# Binding a PIN domain protein from Roseateles

A phenylalanine on a helix is the landmark of this site on a PIN domain-containing protein from Roseateles. It belongs to a hydrophobic patch, which shares the site with acidic residues and arginine-bearing loops.

Target sequence: MVIDTQVVMDWLVFNDVRVQLLVAEVSSGRLRWLGQPAMLDEILHVLGRGVAASYAPDPAQVSAGFAQYCSMASQVPPRAVRLICRDPDDQMFIDLAVEAKARWLISRDRAVLALAKRARAFGVEIRMRPAKSS

Starting minibinder, 93 residues: SIPAKIDEIMQKYQRYVKEFPSLAASFAMYLVITYRAQKAGDVKLLIKGLKESIKFLEKNLKKVKDEKEKKAYEDYIKDAKELLKLAEEEANN

Co-folded model of the target and the binder:
């Protein structure tokens, strides 16, 4: 499973109730969260604009969450994917999901969700929440 | 100025999220949208993101029953619309 930056913030920054199922699945080991260093860099830059200084958690807690739960993947060569997002900052999540053959890409972003039909050809389901298995 | 308004909204609404946790998802959306638009130097990306953020706030406001929480949503929507107006003015030169 790949998770975009908004959903990671819902989990690691705000502890939003809407991600409780996702958190339970990752914490139990039933679902593996795949990421890349650039995804951590993005959330740290988002928070580093002064919001993190006045809101807990600090950047160290976010980094610790990635270290504990995220499986970091190697950089993926760009030649494998024809699935292009109109927002270039979302491209890294899509590229990883396709290359790693991740079952799910979890996002609330309309530009990412618009790719859902085409993503199925790559074996990737783009959803707002993981499906309850079983 | 657009950068100054972005920072003003961030500072104001991080406190509202502590008081009204239901705003967290909207605030997360705002933080990512504004960061990416500023990084790209792309005011059209900011316009698009703010329109989506406002629609999300309006949708969630319909579910809110507490009057203080409603006021917080309404204030956020108003401030986001002011930023949107500034972004639209810059896009038109």
């Amino acid at each position: 499973m790949v998770i975009d930056t908004q959903v990671v913030m819902d989990w690691l920054v705000f502890n939003d109730v809407r991600v409780q199922l996702l958190v339970a699945e990752v914490s139990s080991g039933r679902l593996r969260w795949l990421g890349q260093p650039a995804m951590l860099d993005e959330i740290l830059h988002v928070l580093g604009r002064g919001v993190a200084a006045s809101y807990a958690p600090d950047p160290a807690q976010v980094s610790a969450g990635f270290a504990q739960y995220c499986s970091m993947a190697s950089q993926v060569p760009p030649r494998a994917v024809r699935l292009i997002c109109r927002d270039p900052d979302d491209q890294m999540f899509i590229d990883l999901a396709v290359e790693a053959k991740a079952r799910w890409l979890i996002s609330r972003d309309r530009a990412v969700l618009a790719l859902a039909k085409r993503a199925r050809a790559f074996g990737v389901e783009i959803r707002m929440r993981p499906a309850k298995s079983s | 100025s657009i950068p100054a308004k972005i920072d003003e909204i961030m500072q104001k609404y991080q406190r509202y999220v502590k008081e009204f946790p239901s705003l967290a998802a909207s605030f997360a959306m705002y933080l990512v949208i504004t960061y990416r638009a500023q990084k790209a130097g792309d005011v059209k990306l900011l316009i698009k993101g703010l329109k989506e953020s406002i629609k999300f706030l309006e949708k969630n406001l319909k579910k809110v029953k507490d009057e203080k929480e409603k006021k917080a949503y309404e204030d956020y929507i108003k401030d986001a619309k002011e930023l949107l107006k500034l972004a639209e003015e810059e896009a038109n030169n």

All structures and binding effects here are computed estimates, not measurements.

The binder's helix 2 runs across the site, meeting target Phe14, Met9 and an acidic cluster of Glu42, Asp87, Asp89 and Asp90. Helices 1 and 3 flank it. Each variant mutates the best binder so far, called the reference.

## Helix 1 and the hydrophobic patch

Q: Should Met10 to His be considered a gain-of-binding variant?

A: No, a large loss is predicted. Met10, on helix 1, rests against target Arg49 and Val51, and with histidine the binder has no reliable placement. A rigid, polar ring may fit this loop less well than flexible, nonpolar methionine.

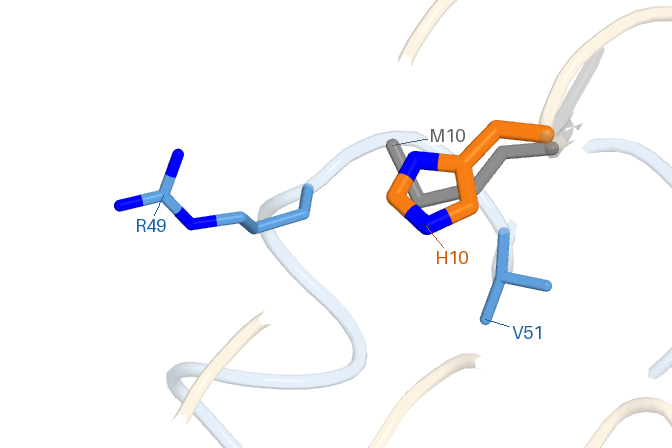
Met10 to His beside target Arg49 and Val51, with the old side chain gray, the new one orange and target residues blue. In every panel, a dashed line is a polar contact in that particular model; only those that persist from model to model count as bonds in the text.

Q: Would skipping Ala28 to Met with Leu31 to Arg mean missing a better binder?

A: No, predicted binding declines sharply. Both helix 2 residues touch target Met9, with Ala28 also meeting target Phe14 and Leu31 meeting target Val51. The variant's binding geometry is uncertain. Crowding at 28 or a charge in hydrophobic surroundings at 31 could be responsible.

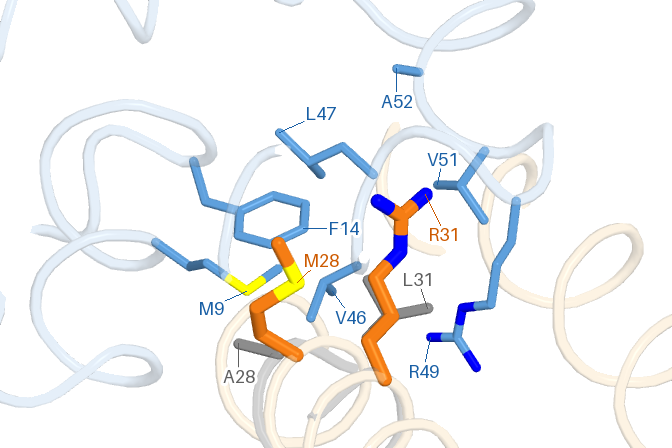
Ala28 to Met and Leu31 to Arg, overlaid on the reference pose near target Met9, Phe14 and Val51.

Q: Is Gln14 to Arg harmful or helpful to the complex?

A: Very harmful, the prediction says. The binder's Gln14, on helix 1, hydrogen-bonds to target Ser54, and no dependable complex emerges with arginine. Its length or charge may not suit that spot.

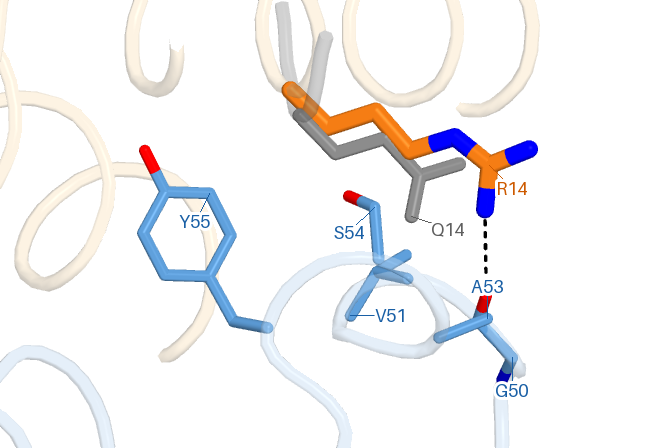
Gln14 to Arg near target Val51, Ser54 and Tyr55.

## Helix 2 and its surroundings

Q: How does predicted affinity change with Ala25 to Thr plus Phe56 to Leu?

A: Predicted affinity falls. Ala25, on helix 2, hydrogen-bonds through its backbone to target Arg108, while Phe56, on helix 3, grazes target Arg18 and Arg108. Branched threonine might disturb that backbone bond, but the variant's placement is unclear and neither mutation is tested alone.

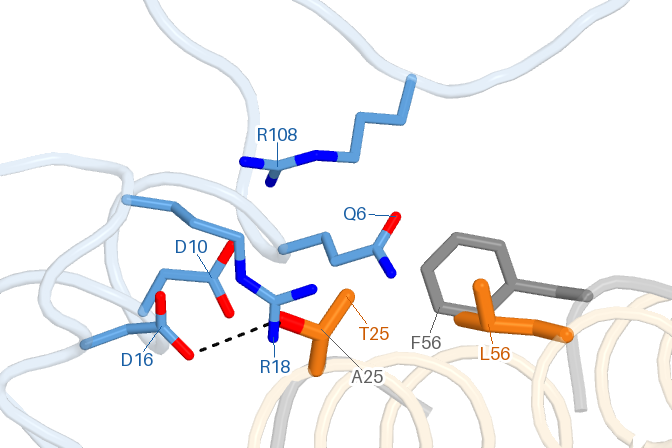
Ala25 to Thr and Phe56 to Leu near target Asp10, Arg18 and Arg108.

Q: True or false: Ala24 to Gln with Tyr35 to Gln would boost affinity.

A: False; computed affinity drops steeply. On helix 2, Ala24 sits against target Phe14, and Tyr35 lies along target Glu42, His45 and Val46. The variant has no trustworthy bound model. It adds polar bulk beside a ring and removes a broad aromatic surface, and either could hurt.

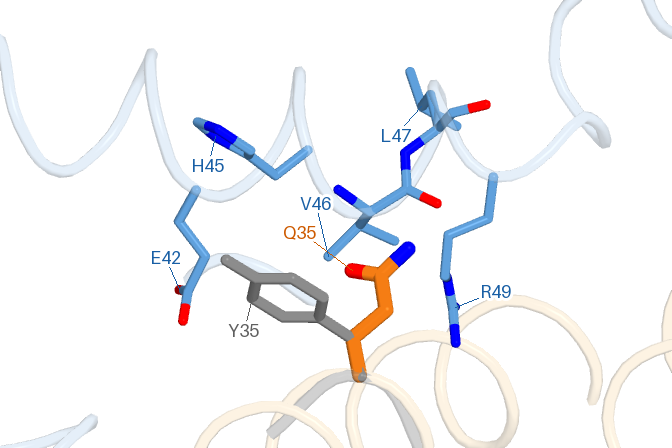
Tyr35 to Gln, overlaid on the reference pose near target Glu42, His45 and Val46.

Q: Which direction does affinity move with Ala28 to Leu?

A: Far downward, as modelled. Alanine's methyl group nestles against target Met9 and Phe14, and leucine alone is enough to leave the docking uncertain. Since leucine is also hydrophobic, lack of room is the likely problem.

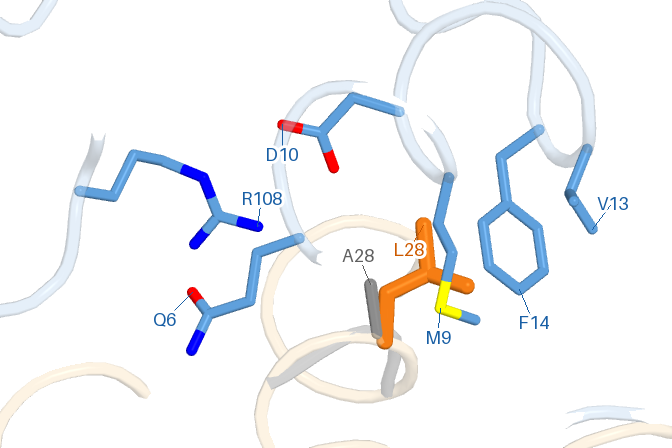
Ala28 to Leu, overlaid on the reference pose near target Met9 and Phe14.

## The periphery and the center

Q: Does Glu89 to Lys count as a gain-of-binding variant?

A: No, predicted binding is about the same. Neither side chain makes a lasting target contact from this helix 4 position, which probably explains why reversing the charge matters little.

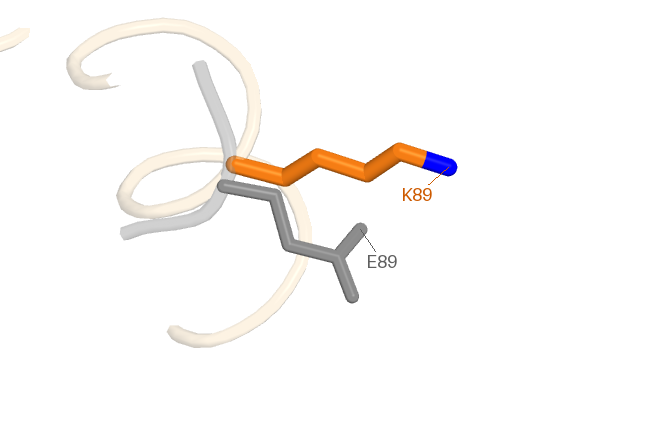
Glu89 to Lys, with no target residue close enough to draw.

Q: Would leaving out Ala28 to His mean missing a better binder?

A: No, binding is expected to be much weaker. Alanine's fit against target Met9 and Phe14 gives way to an unresolved arrangement. Together with the methionine and leucine variants, this suggests a size limit regardless of polarity.

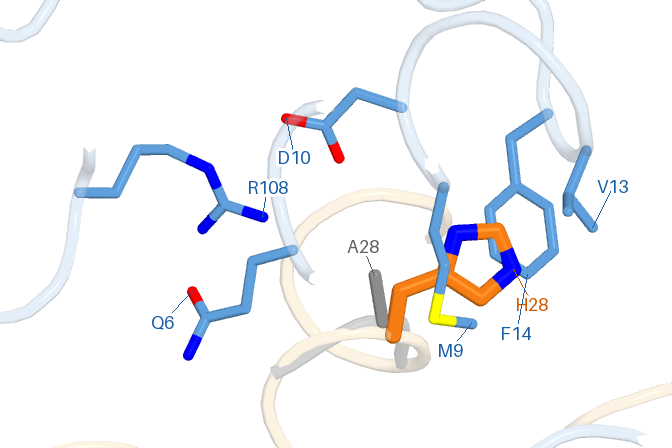
Ala28 to His, overlaid on the reference pose near target Met9, Asp10 and Phe14.

Q: Does Lys18 to Ser help or harm the complex?

A: Neither; it is predicted to be roughly neutral. On helix 1, serine loses lysine's hydrogen bond to the backbone of target Ser54 but still touches target Tyr55. That bond appears dispensable.

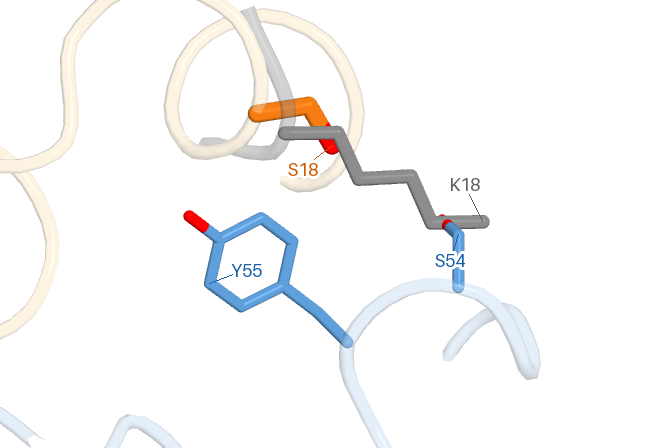
Lys18 to Ser beside target Ser54 and Tyr55.

## The acidic cluster

Q: What happens to predicted affinity with Leu31 to Glu plus Arg36 to Glu?

A: Predicted affinity falls a long way. Arg36, on helix 2, forms salt bridges with target Glu42, Asp87 and Asp90, while Leu31 covers target Met9 and Val51. The variant cannot be placed with confidence. Glutamate would plausibly be repelled at 36 and costly to bury at 31, though the effects are not separated.

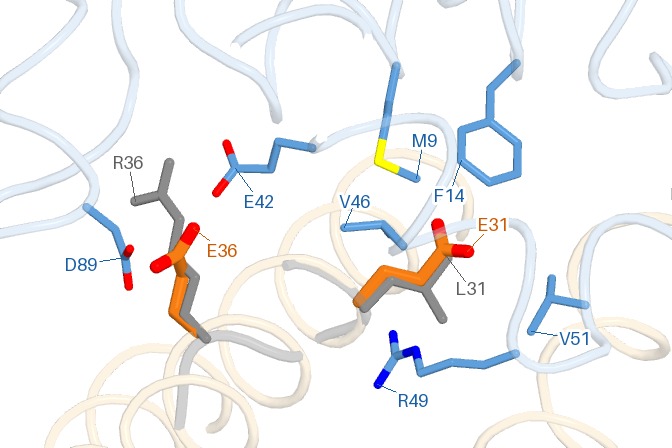
Leu31 to Glu and Arg36 to Glu, overlaid on the reference pose near target Met9, Glu42, Val51 and Asp89.

Q: True or false: Tyr35 to Lys with Asn60 to Asp would raise affinity.

A: False; modelled affinity is far lower, and the starting design remains the reference. Tyr35 leans on target Glu42, His45 and Val46, whereas Asn60, on helix 3, only brushes target Arg18. No convincing complex is found afterward. Both variants lacking Tyr35 fare badly, suggesting the ring matters, although each carries another mutation.

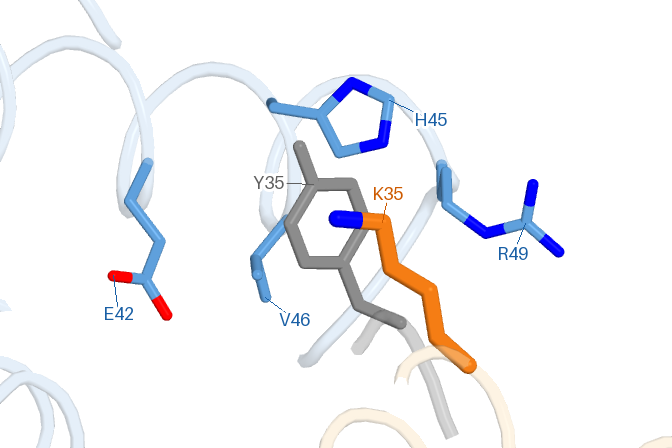
Tyr35 to Lys near target Glu42, His45, Val46 and Arg49.

## Around the arginine-bearing loops

Q: Which way does affinity move with Ile33 to Lys plus Lys55 to Arg?

A: Upward, by prediction, and this variant becomes the reference. Neither original residue has a persistent target contact. Now Lys33, on helix 2, forms a salt bridge with target Asp109, and Arg55, on helix 3, lies against target Arg110 despite their like charges. Binder Leu31 loses contact with target Val51. The salt bridge is a plausible source of the gain, but neither mutation is isolated.

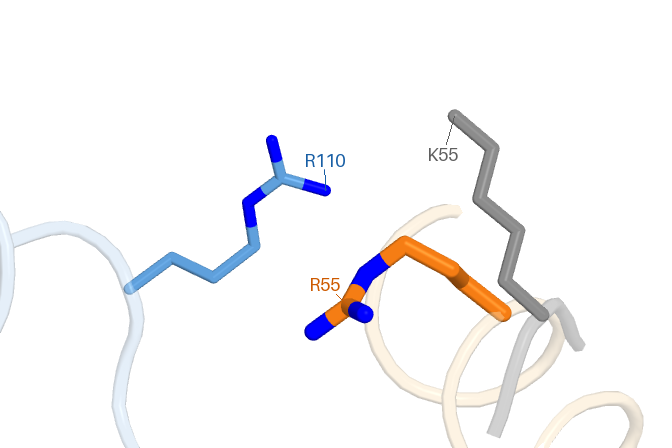
Lys55 to Arg beside target Arg110.

Q: Should Gln11 to Glu with Leu31 to Tyr be considered a gain-of-binding variant?

A: No, it is predicted to lose heavily. In the reference, Gln11 on helix 1 touches target Val51, while Leu31 meets target Met9 and hydrogen-bonds through its backbone to target Arg49. The new contacts cannot be read reliably. Tyrosine may be too bulky, or glutamate unwelcome beside valine.

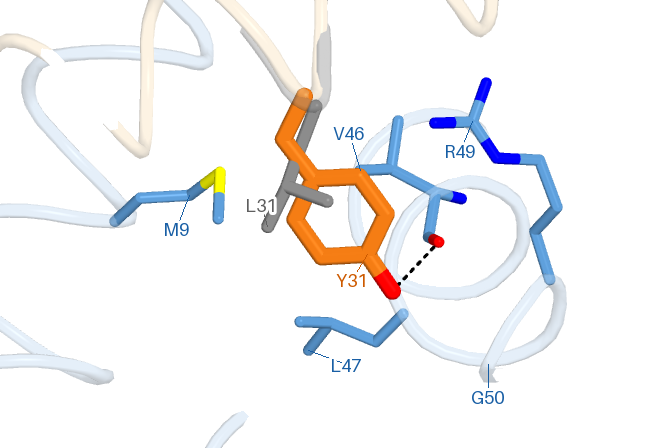
Leu31 to Tyr near target Met9, Val46 and Arg49.

Q: Would passing over Ser22 to Gln with Met29 to Tyr mean missing a better binder?

A: No, computed binding declines greatly. On helix 2, Ser22 skims target Arg18 and Met29 rests on target Gln6. The variant finds no well-defined fit. A stiff ring may not go where methionine bends, though the glutamine could also contribute.

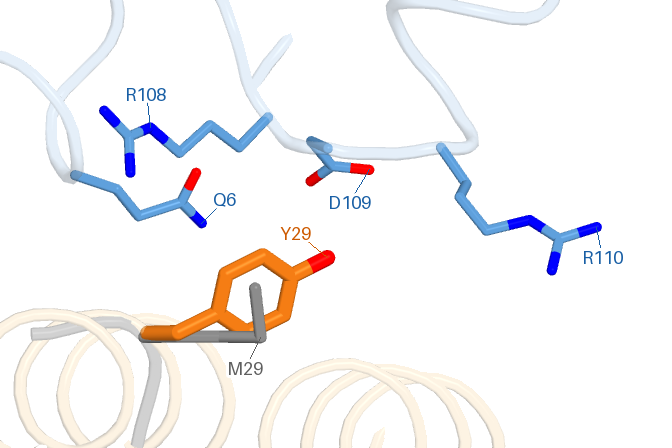
Met29 to Tyr near target Gln6, Arg108, Asp109 and Arg110.

Q: Is Phe27 to Trp with Arg55 to Asn harmful or helpful?

A: Harmful, according to the prediction. Trp27, on helix 2, keeps phenylalanine's contact with target Phe14, but the shorter Asn55 scarcely reaches target Arg110. Binder Ala25 loses its bond to target Arg108, binder Ala28 leaves target Phe14, and binder Leu31 trades target Met9 for Val46. The larger ring may displace helix 2, or the reduced packing at 55 may matter.

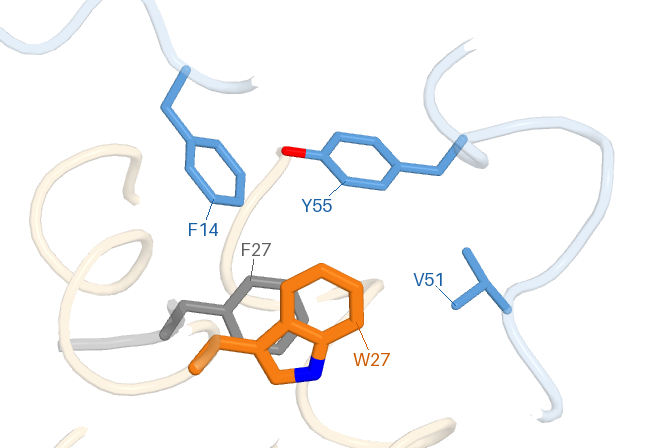
Phe27 to Trp near target Phe14, Val51 and Tyr55.

## The charged rim

Q: How does predicted affinity respond to Leu45 to Lys?

A: Predicted affinity rises, and the mutation joins the reference. Leu45, on helix 3, has no regular partner on the target, whereas lysine forms salt bridges with target Asp87 and Asp89. Matching the cluster's negative charge probably explains the gain. Elsewhere, binder Met29 gains contact with target Arg108, and binder Ala28 loses contact with target Phe14.

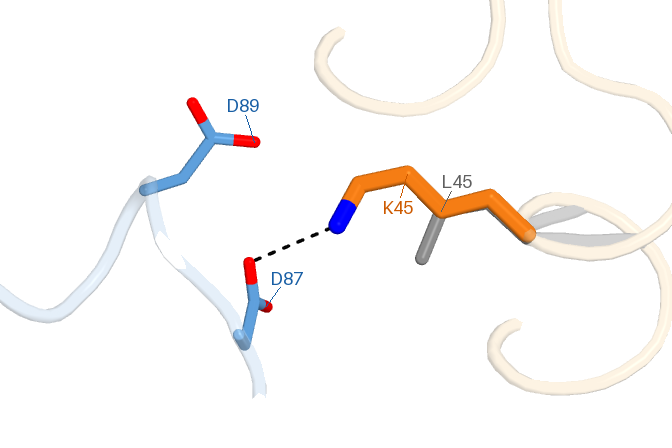
Leu45 to Lys beside target Asp87 and Asp89.

Q: True or false: Gln38 to Asp would boost affinity.

A: False; expected affinity stays about level, and the reference is unchanged. Gln38, on helix 2, hydrogen-bonds to target Arg49. The shorter aspartate makes no stable contact despite its complementary charge, so that bond seems to add little.

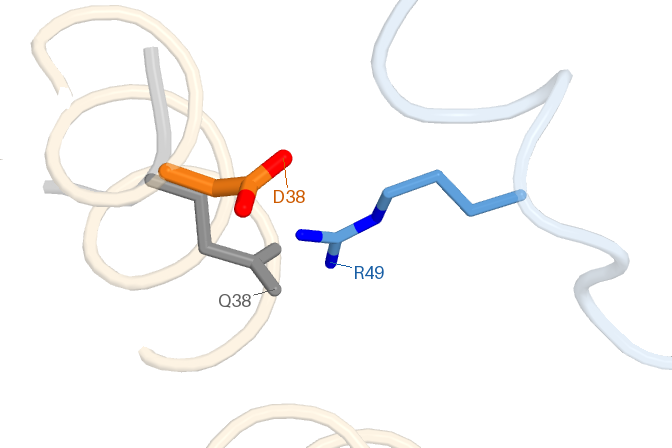
Gln38 to Asp beside target Arg49.

## The whole interface

The best design carries Ile33 to Lys, Leu45 to Lys and Lys55 to Arg. It is predicted to bind far better than the start, with a confidently modelled interface.

Final sequence: SIPAKIDEIMQKYQRYVKEFPSLAASFAMYLVKTYRAQKAGDVKKLIKGLKESIRFLEKNLKKVKDEKEKKAYEDYIKDAKELLKLAEEEANN

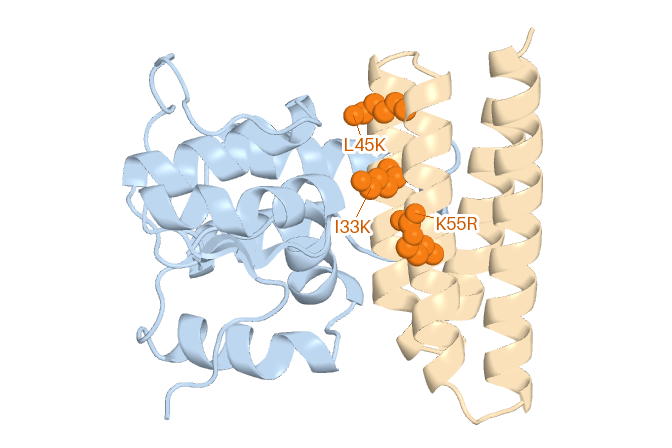
The final complex, with the target pale blue, the binder pale orange and the side chains that differ from the start as orange spheres.

The predictions favor a closely fitting helix 2: small Ala28 and nonpolar Leu31 against target Met9, Ala24 and Phe27 against target Phe14, flexible Met29 on target Gln6, and aromatic Tyr35 along target His45 and Val46. Of these, only position 28 is tested alone. On helix 1, they favor keeping Met10 and Gln14.

They also favor positive side chains that reach the target's acids: binder Arg36 and Lys45 at the cluster, and Lys33 at target Asp109, introduced together with Arg55. Binder positions 18, 38 and 89 tolerate the substitutions tried. The predictions argue against extra bulk at 28 and, less directly, against charged or bulky residues at 31, losing the ring at 35, and negative charge at 36.